Nanobody edits against a ribonuclease inhibitor-like protein

The target is a ribonuclease inhibitor-like protein from Siluroidei, possibly one domain of it.

Target sequence: MTELYLSYNNVGDSGVKSLSAVMENPQCKLEILRLWKCGVSDEGCAALTSALRSNPSHLRKLNLSENKIGDSGKKLLSALKDDEHYKLQTLQ

Starting nanobody, the first parent: QVQLQESGGGLVQAGGSLRLSCAASERTFSIFLMGWFRQGPGKEREFAAAILLFADTTYYADSVKGRFTISRDNDKNTVYLQMNSLKPDDTAVYYCAAPEIVHLGGIHRPPEYGYWGQGTQVTVSS

Backbone model:
């Protein structure tokens, strides 16, 4: 079980894109990702949701609260929450 | 299961340099942080440096800041510790380590790390 608690750090869209490149691999078994107040915008959300489409079976909890996410990012995240192919239990 | 293997230790004169390597198994996509710890004679294991494997974010103990540089090579599943301006007090067994659960507030604490290498000896002579 792999969990990342990165909250309150300057990860940014660049860090999320790099993390997403790892997460898109089905061998990545990340279950919990906390990125509270990490400088993530809609661009990072797009990268993250794209990775989850390629590896939908593991992530259960995602926290992106207190970032720079606008309407397009919120729509992408909402689509994850409503789709039973994802194991997502908590999305903030 | 993740296996970590250090290399690059040895004997060096004070003021010299060494580069340590830590190779991880084929499961690097399940490891998101790698750290280096060291244990000197008669001392407890202490944090030296850490790096997020998906970013270039690095962390250093105050005792090594400006002298040590941690880096990564994703293609080789390897993390490096470049140690410059070495002092006799840097003499220690150096361990690489990785946690399954990454808490950035706890990266300096050995119990947060579940995977450890066997260690490589660094000896700095006067």

Residues are numbered sequentially along each chain as shown. Every structure and every effect here is computed from the modelled interface; none has been measured in an experiment.

1. The first design makes three edits to the binder: Phe32Val in CDR1, Leu52Asn in CDR2 and Leu104Tyr in CDR3. Together they are predicted to be strongly harmful, so the parent stays as it is. In the parent, Phe32 reaches the target's Thr2, Leu4, Leu19, Val22, Cys28 and Leu30, a largely greasy set of neighbours. Leu52 only grazes the target's Leu6, while Leu104 leans on Leu6 and Asn9. With the edits in place, the model offers no trustworthy placement, so we can't read the new contacts. Valine is much smaller than phenylalanine and probably fills less of that greasy site, but three edits move at once and none can take the blame alone.

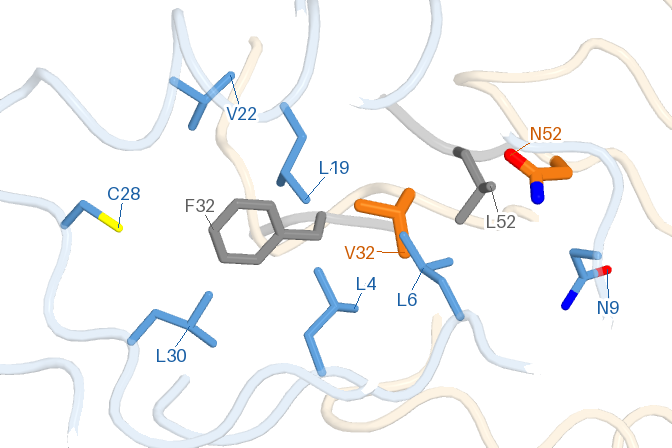
Close-up of Phe32Val and Leu52Asn, old side chains gray and new ones orange, with the target's Leu4, Leu6, Asn9, Leu19, Val22, Cys28 and Leu30 in blue. Only one of the repeated predictions is pictured each time, with dashes for its possible hydrogen bonds; some don't hold up in repeat predictions, and the text doesn't count them.

2. Next come Ser30Asn in CDR1 and Gly114Asn in CDR3. This pair is predicted to be helpful, and both edits carry forward into a new parent. Ser30 makes only slight contact with the target's Thr2, Gln27 and Lys29. Asn30 hydrogen-bonds to Thr2, and its side chain also hydrogen-bonds to the backbone of Gln27 and Lys29. Next door, the binder's Phe29 gains contact with Val22, while Phe32 gives up Leu30. Position 114 has no steady target contact before or after. The likely reason for the gain is asparagine's longer, polar side chain at position 30, though the two edits aren't tested apart.

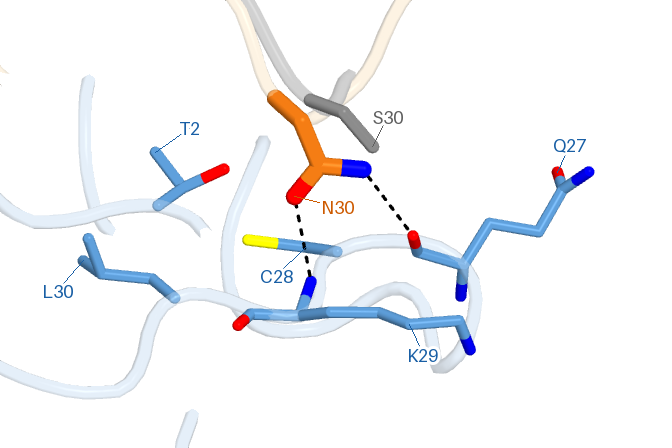
Close-up of Ser30Asn with the target's Thr2, Gln27, Cys28, Lys29 and Leu30.

3. Now the new asparagine is replaced: Asn30Phe, together with Leu52Thr in CDR2 and Ile101Arg in CDR3. The prediction is strongly harmful, and the parent is kept. What's at stake is the set of hydrogen bonds from Asn30 to Thr2, Gln27 and Lys29, the contact of Leu52 with the target's Leu6, and that of Ile101 with Glu3 and Tyr5. The modelled pose of this design can't be trusted, so the fate of those contacts is unknown. One reasonable inference is that phenylalanine, having no polar group on its side chain, can't replace asparagine's hydrogen bonds. How much of the damage belongs to each edit stays open.

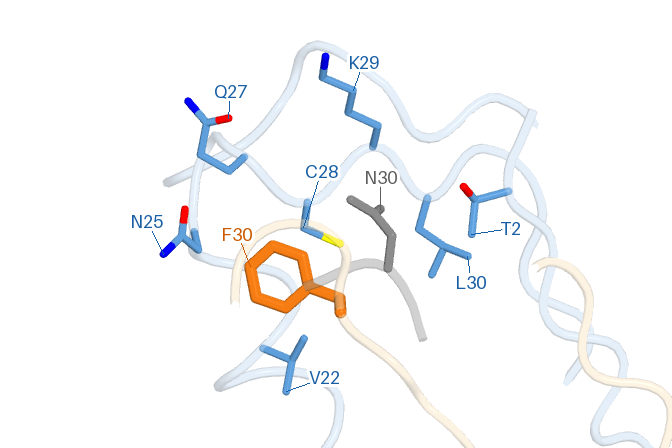
Close-up of Asn30Phe with the target's Thr2, Val22, Asn25, Gln27, Cys28, Lys29 and Leu30.

4. Here we have Asn30Ser, Ile107Leu and Asn114Gly, the last two in CDR3. Two of these restore residues of the starting nanobody. The set is predicted to be plainly harmful, though not drastically so, and the parent stands. Ser30 merely brushes Thr2, and the hydrogen bonds to the target's Thr2, Gln27 and Lys29 disappear. Both Phe29 and Phe32 lose Val22, although Phe32 picks up Leu30 again. Positions 107 and 114 have no steady contact with the target in either version. Serine's shorter side chain probably can't reach what asparagine reached. That agrees with the second design, but here too position 30 never changes alone.

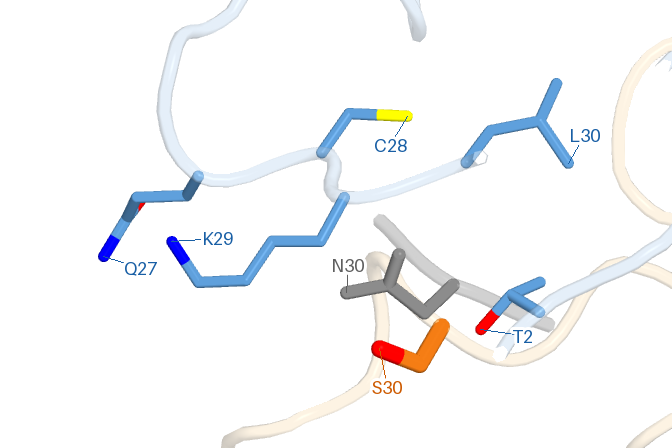
Close-up of Asn30Ser with the target's Thr2, Gln27, Cys28, Lys29 and Leu30.

5. A single edit this time: Phe32Leu, in CDR1. It is expected to be strongly harmful, and the parent keeps its phenylalanine. In the current parent, Phe32 sits against the target's Thr2 and Leu4 on a strand and Leu19 and Val22 on a helix. Leucine is greasy too, so you might think it a gentle swap. Yet the model can't settle on a reliable pose. The inference is that being greasy isn't enough here, and that the size and flat aromatic ring of phenylalanine matter as well. Because nothing else changes, this result does belong to position 32.

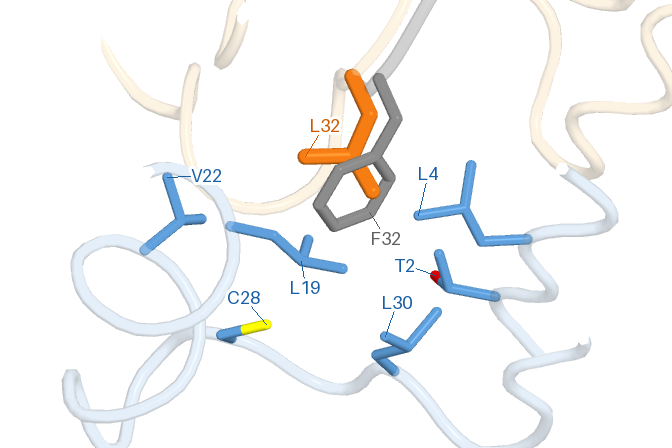
Close-up of Phe32Leu with the target's Thr2, Leu4, Leu19, Val22, Cys28 and Leu30.

6. Three edits again: Phe29Lys and Phe32Glu in CDR1, with His103Leu in CDR3. The design is predicted to be badly harmful, and the parent remains. Phe29 touches the target's Val22, Asn25, Gln27 and Cys28; Phe32 has the greasy neighbours we've just met; His103 rests on Tyr5. No dependable pose comes out, so the new side chains can't be assigned contacts. The plainest suspicion is that charged groups are poorly suited to places where aromatic rings were touching greasy residues. The histidine edit travels along with them, and its own effect can't be separated.

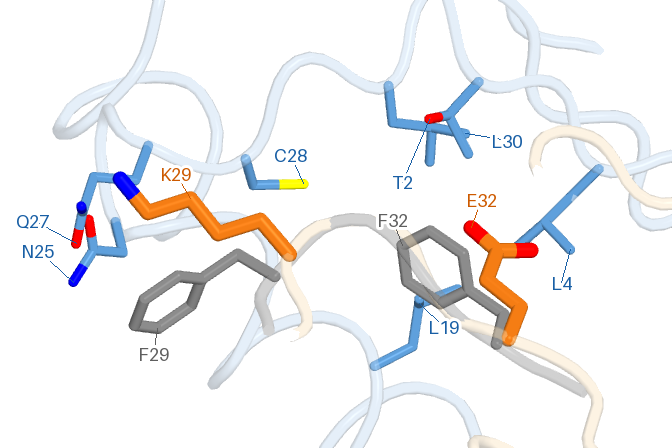
Close-up of Phe32Glu and Phe29Lys, laid onto the earlier design's pose, with the target's Thr2, Leu4, Leu19, Asn25, Gln27, Cys28 and Leu30.

7. Ile101Tyr, in CDR3, is the only edit in this design. Its predicted effect is strongly harmful, and the parent is unchanged. Ile101 sits against the target's Glu3 and Tyr5. Tyr101 keeps Glu3 but loses Tyr5, and the neighbouring Glu100 loses its backbone-to-backbone hydrogen bond with Glu3. There are small gains elsewhere, with Asn30 meeting Lys29 and Phe32 meeting Leu30, but they evidently don't compensate. Tyrosine is bulkier than isoleucine, and that extra size may be what disturbs this stretch of the loop.

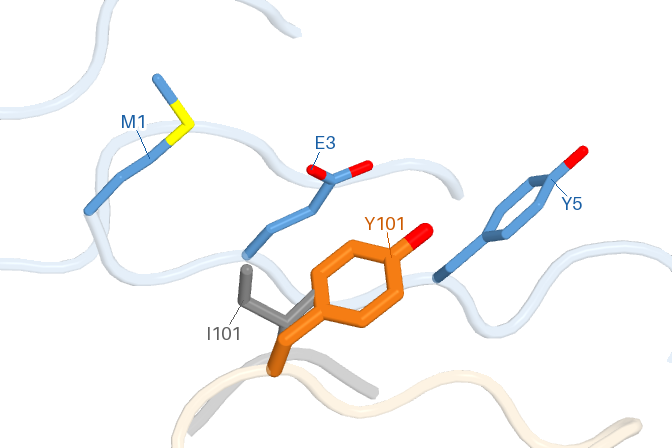
Close-up of Ile101Tyr with the target's Met1, Glu3 and Tyr5.

8. One position earlier in CDR3, the edit is Glu100Ser. It is predicted to be helpful, and serine joins the parent. The backbone hydrogen bond between position 100 and the target's Glu3 is there before and after, so it isn't what sets the two apart. Elsewhere, Asn30 gains contact with Cys28 and Phe32 with Leu30, while His103 loses Tyr5. A likely reason for the benefit is charge: the edit takes a negative side chain away from the neighbourhood of the target's own negative Glu3. Since this edit is made alone, the gain can be credited to it.

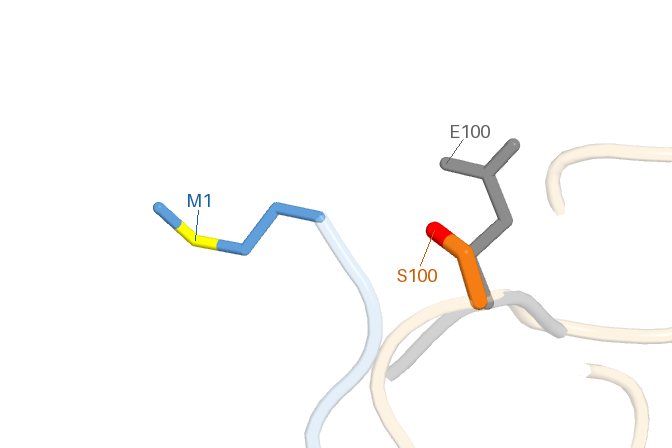
Close-up of Glu100Ser with the target's Met1.

9. This design combines Phe29Trp in CDR1 with Leu52Arg and Tyr59Pro in CDR2. It is predicted to be strongly harmful, so none of the three is kept. The parent's Phe29 touches Val22, Asn25, Gln27 and Cys28 of the target, Leu52 touches Leu6, and Tyr59 hydrogen-bonds to Asn9. The edited complex has no pose worth relying on. Arginine brings a positive charge to a spot where leucine was meeting another leucine, which may well be costly. Tryptophan, still aromatic but larger, never gets a separate hearing, and neither does proline.

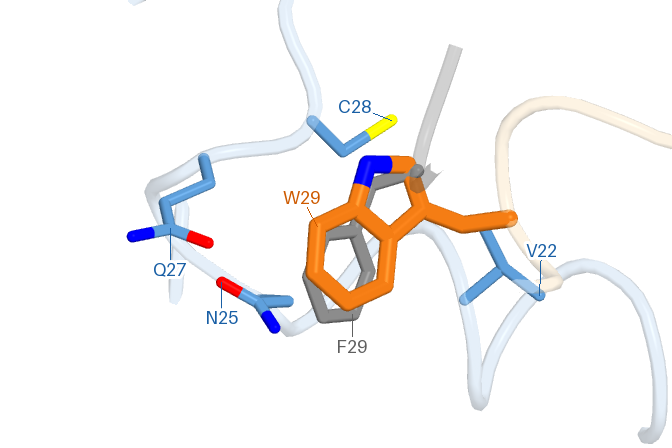
Close-up of Phe29Trp with the target's Val22, Asn25, Gln27 and Cys28.

10. We stay in CDR3 for Ser100Lys, Val102Ile and Leu104Phe. The trio is expected to be strongly harmful, and the parent holds. Curiously, much of the interface survives. Lys100 still makes its backbone hydrogen bond with Glu3, and Ile102 keeps its backbone hydrogen bonds with Glu3 and Tyr5 and its contact with Leu4. Position 104 does change: Leu104 sat on Leu6, whereas Phe104 touches Asn9 and forms a backbone hydrogen bond with Tyr5. Phe54, over in CDR2, loses Val11. These contacts don't fully explain so large a drop, and the three edits can't be told apart.

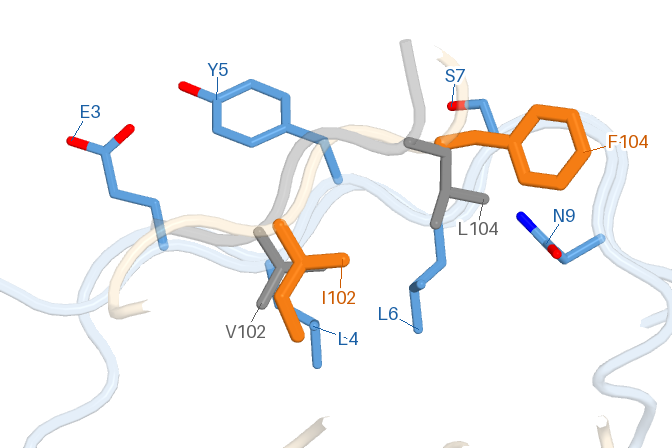
Close-up of Val102Ile and Leu104Phe with the target's Glu3, Leu4, Tyr5, Leu6, Ser7 and Asn9.

11. Back to CDR1 for a lone edit, Phe32Tyr. The prediction is strongly harmful, and phenylalanine stays in the parent. This is a small chemical change, the same ring with a hydroxyl added. Tyr32 holds on to Thr2, Leu4 and Leu30 but loses the target's helix residues Leu19 and Val22. The effect spreads, too: Phe29 lets go of Val22, and Phe54 lets go of Leu4 and Val11. His103 does regain Tyr5. The probable trouble is the polar hydroxyl, which sits poorly among so many greasy neighbours.

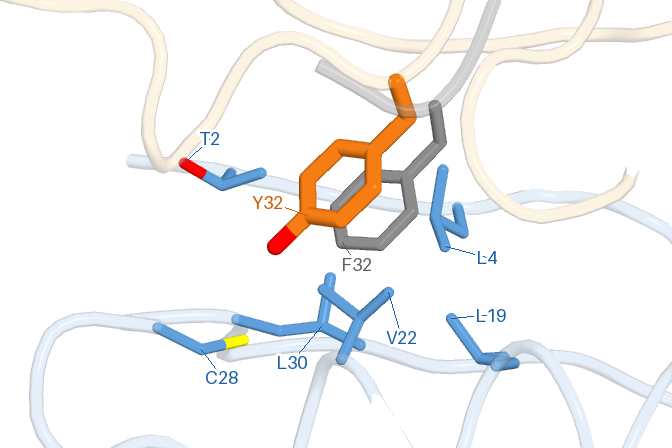
Close-up of Phe32Tyr with the target's Thr2, Leu4, Leu19, Val22, Cys28 and Leu30.

12. Three edits follow: Leu53Thr and Thr57Asn in CDR2, and Gly105Glu in CDR3. As a set they are predicted to be helpful, and all three enter the parent. Positions 53 and 105 have no steady contact with the target in either version. The visible change is at 57, where threonine just skims the target's Asn9 and asparagine hydrogen-bonds to it. Asparagine's longer polar side chain is a sensible explanation for that new bond. Whether the bond accounts for the whole improvement is another matter, because no design here separates the three.

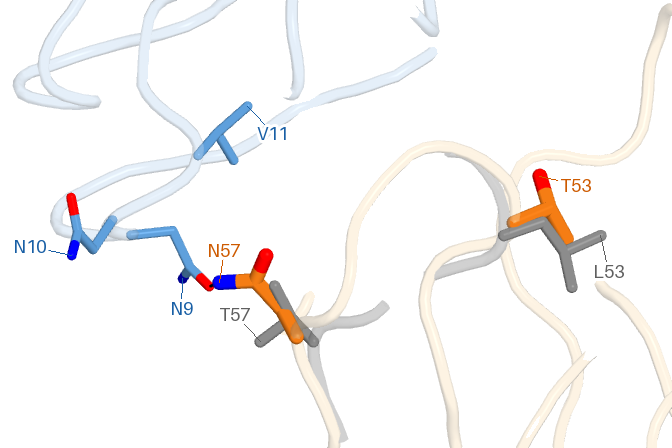
Close-up of Thr57Asn and Leu53Thr with the target's Asn9, Asn10 and Val11.

13. Tyr59His, also in CDR2, is tried alone. It is predicted to be harmless, about level with the parent, and it isn't carried forward. Tyr59 hydrogen-bonds to the target's Asn9, and His59 keeps only a light touch on that residue. Meanwhile Leu104 in CDR3 gains contact with Asn9. That new contact may offset the lost hydrogen bond, though this is only an inference. Either way, the position seems to tolerate this exchange of one polar, aromatic side chain for another.

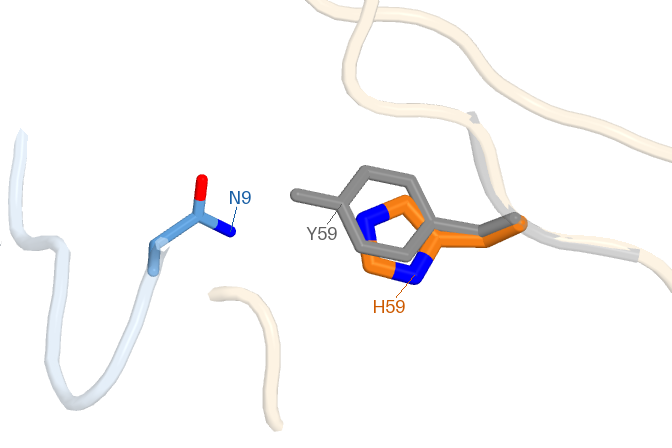
Close-up of Tyr59His with the target's Asn9.

14. Still in CDR2, we take Phe54Asn on its own. It is predicted to be strongly harmful, and the parent keeps Phe54. That phenylalanine touches Leu4 and Leu6 on the target's strand and Ser18 and Leu19 on its helix. Asn54 lightly meets Gly15 and Ser18 and loses all three leucines. Leu104 gains Asn9, which clearly isn't enough. The reason is probably simple: a small polar side chain can't replace a large greasy one among leucines.

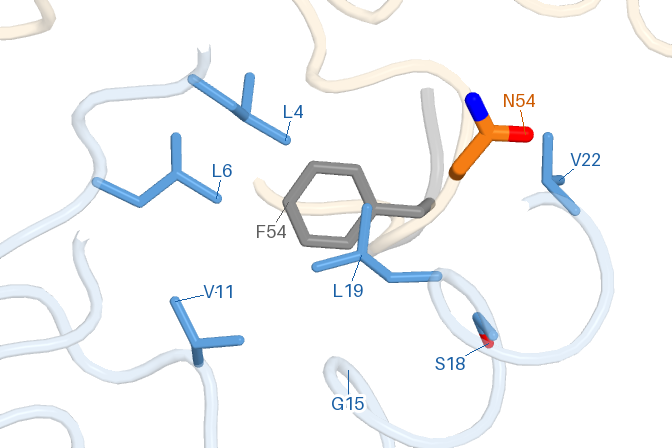
Close-up of Phe54Asn with the target's Leu4, Leu6, Val11, Gly15, Ser18, Leu19 and Val22.

15. Phe29Leu, Phe54Ser and Val102Thr touch all three CDRs at once. The combination is predicted to be strongly harmful, and the parent survives intact. Phe29 and Phe54 have the contacts described already; Val102 forms backbone hydrogen bonds with the target's Glu3 and Tyr5 and rests on Leu4. The model yields no believable pose, so we can't say which of these are lost. Serine is small and polar, like the asparagine of the previous design, and likely fails at position 54 for the same reason. The leucine and threonine edits may add to the harm, but that isn't shown.

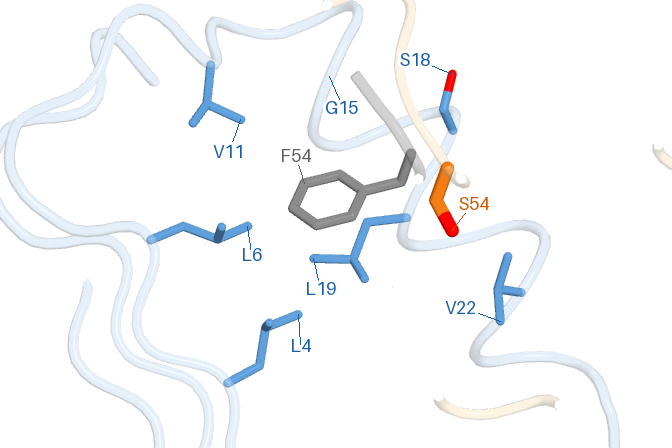
Close-up of Phe54Ser with the target's Leu4, Leu6, Val11, Gly15, Ser18, Leu19 and Val22.

16. Asn30Asp in CDR1 is paired with Leu52Pro in CDR2. Together they are predicted to be strongly harmful, and the parent is retained. Asn30 at this stage hydrogen-bonds through its side chain to the backbone of Gln27 and Lys29 and also touches Cys28. Asp30 has only a faint contact with Thr2. Leu52 was resting on the target's Leu6, and Pro52 has no steady contact at all. Both positions lose their hold, so the contacts agree with the outcome without dividing the blame. Aspartate is close to asparagine in size, which points to its negative charge as a possible problem.

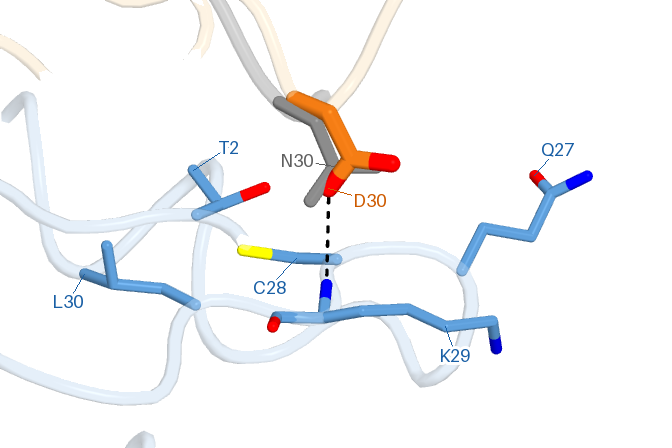
Close-up of Asn30Asp, here made with Leu52Pro, with the target's Thr2, Gln27, Cys28, Lys29 and Leu30.

17. Asn30Asp returns, now with Leu52Glu. This pair, too, is predicted to be strongly harmful, leaving the parent in place. The contacts look better than last time. Asp30 touches Thr2 and Lys29 and hydrogen-bonds to the backbone of Lys29, though the bond to Gln27 is gone. Glu52 swaps the greasy contact with Leu6 for a hydrogen bond to Asn9. So polar contacts are present, yet the design does badly. Two added negative charges, one of them replacing a greasy leucine, may cost more than those contacts return.

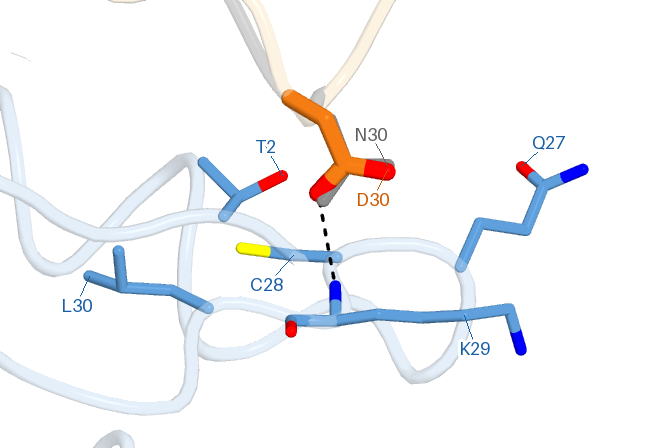
Close-up of Asn30Asp, here made with Leu52Glu, with the target's Thr2, Gln27, Cys28, Lys29 and Leu30.

18. This design brings Phe54Tyr and Asn57Asp in CDR2 together with Ile101Thr in CDR3. It is predicted to be strongly harmful, and the parent doesn't move. Tyr54 keeps Ser18 and Leu19 and gains Val22 but loses Leu4 and Leu6. Asp57 loses the hydrogen bond to Asn9, Tyr59 loses its own bond to that same residue, and Leu52 comes away from Leu6. Thr101 still touches Glu3 and Tyr5. The added hydroxyl on residue 54 may be unwelcome beside the strand's leucines, but the losses are spread over CDR2 and can't be pinned on one edit.

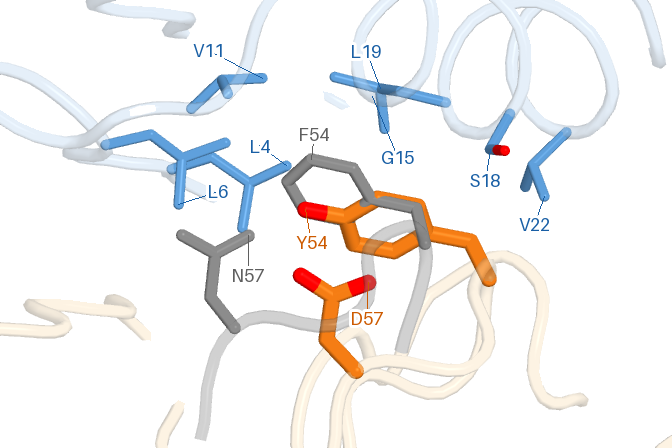
Close-up of Phe54Tyr and Asn57Asp with the target's Leu4, Leu6, Val11, Gly15, Ser18, Leu19 and Val22.

19. Finally, Phe29Gln in CDR1 is joined by Ile101Phe in CDR3. The pair is predicted to be strongly harmful, and the parent stays. Gln29 keeps Val22, Asn25 and Cys28 but loses Gln27. Phe101 touches the same two target residues as isoleucine, Glu3 and Tyr5, and Leu104 gains Asn9. On contacts alone this looks mild, so they don't explain the size of the drop. Replacing a greasy aromatic ring with a polar chain at 29 is a plausible contributor, no more than that.

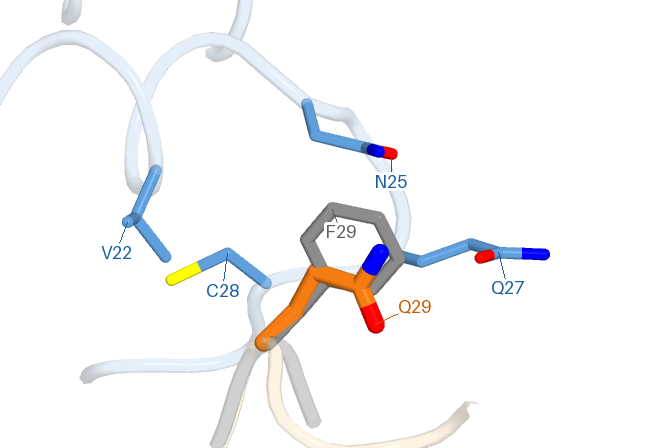
Close-up of Phe29Gln with the target's Val22, Asn25, Gln27 and Cys28.

The best design overall is therefore the parent set by the twelfth design. It carries Ser30Asn, Leu53Thr, Thr57Asn, Glu100Ser, Gly105Glu and Gly114Asn, and is predicted to be far better than the starting nanobody.

Final sequence: QVQLQESGGGLVQAGGSLRLSCAASERTFNIFLMGWFRQGPGKEREFAAAILTFADNTYYADSVKGRFTISRDNDKNTVYLQMNSLKPDDTAVYYCAAPSIVHLEGIHRPPEYNYWGQGTQVTVSS

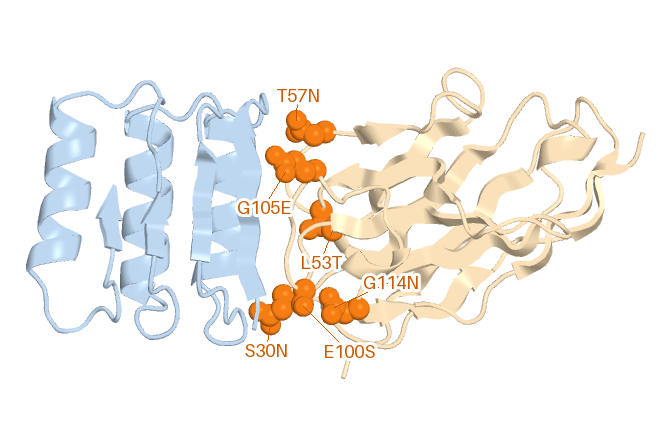
The whole final complex, target pale blue and binder pale orange, with the side chains that differ from the start as orange spheres.

So what does this target seem to want? The predictions favor a greasy, aromatic core. Position 32 wants phenylalanine: leucine and tyrosine each fail alone, and valine and glutamate fail in company. Position 54 also wants phenylalanine. Asparagine fails there alone, while serine and tyrosine fail only within groups. Phenylalanine at 29 and leucine at 52 look worth keeping, with more doubt, since their replacements always came with other edits.

Around that core, the predictions favor well-placed polar groups. Asparagine at 30 suits the target's loop at Gln27 and Lys29, and asparagine at 57 suits Asn9, although both arrived with companions. Position 59 accepts tyrosine or histidine.

In CDR3, the backbone hydrogen bonds of residues 100 and 102 line up with the target's strand at Glu3 and Tyr5. Serine at 100 is favored over glutamate, and isoleucine at 101 over tyrosine, both from edits made alone. Keeping valine at 102 and leucine at 104 is the cautious choice, as their alternatives were tried only in groups.

What to avoid, on these predictions, is polar or charged side chains among the target's leucines, extra bulk at 101, and a negative charge at 100 beside Glu3. Aspartate at 30 is also best avoided, though it was never tested alone. And a tidy list of contacts is no guarantee: several designs keep most of theirs and are still predicted to do badly.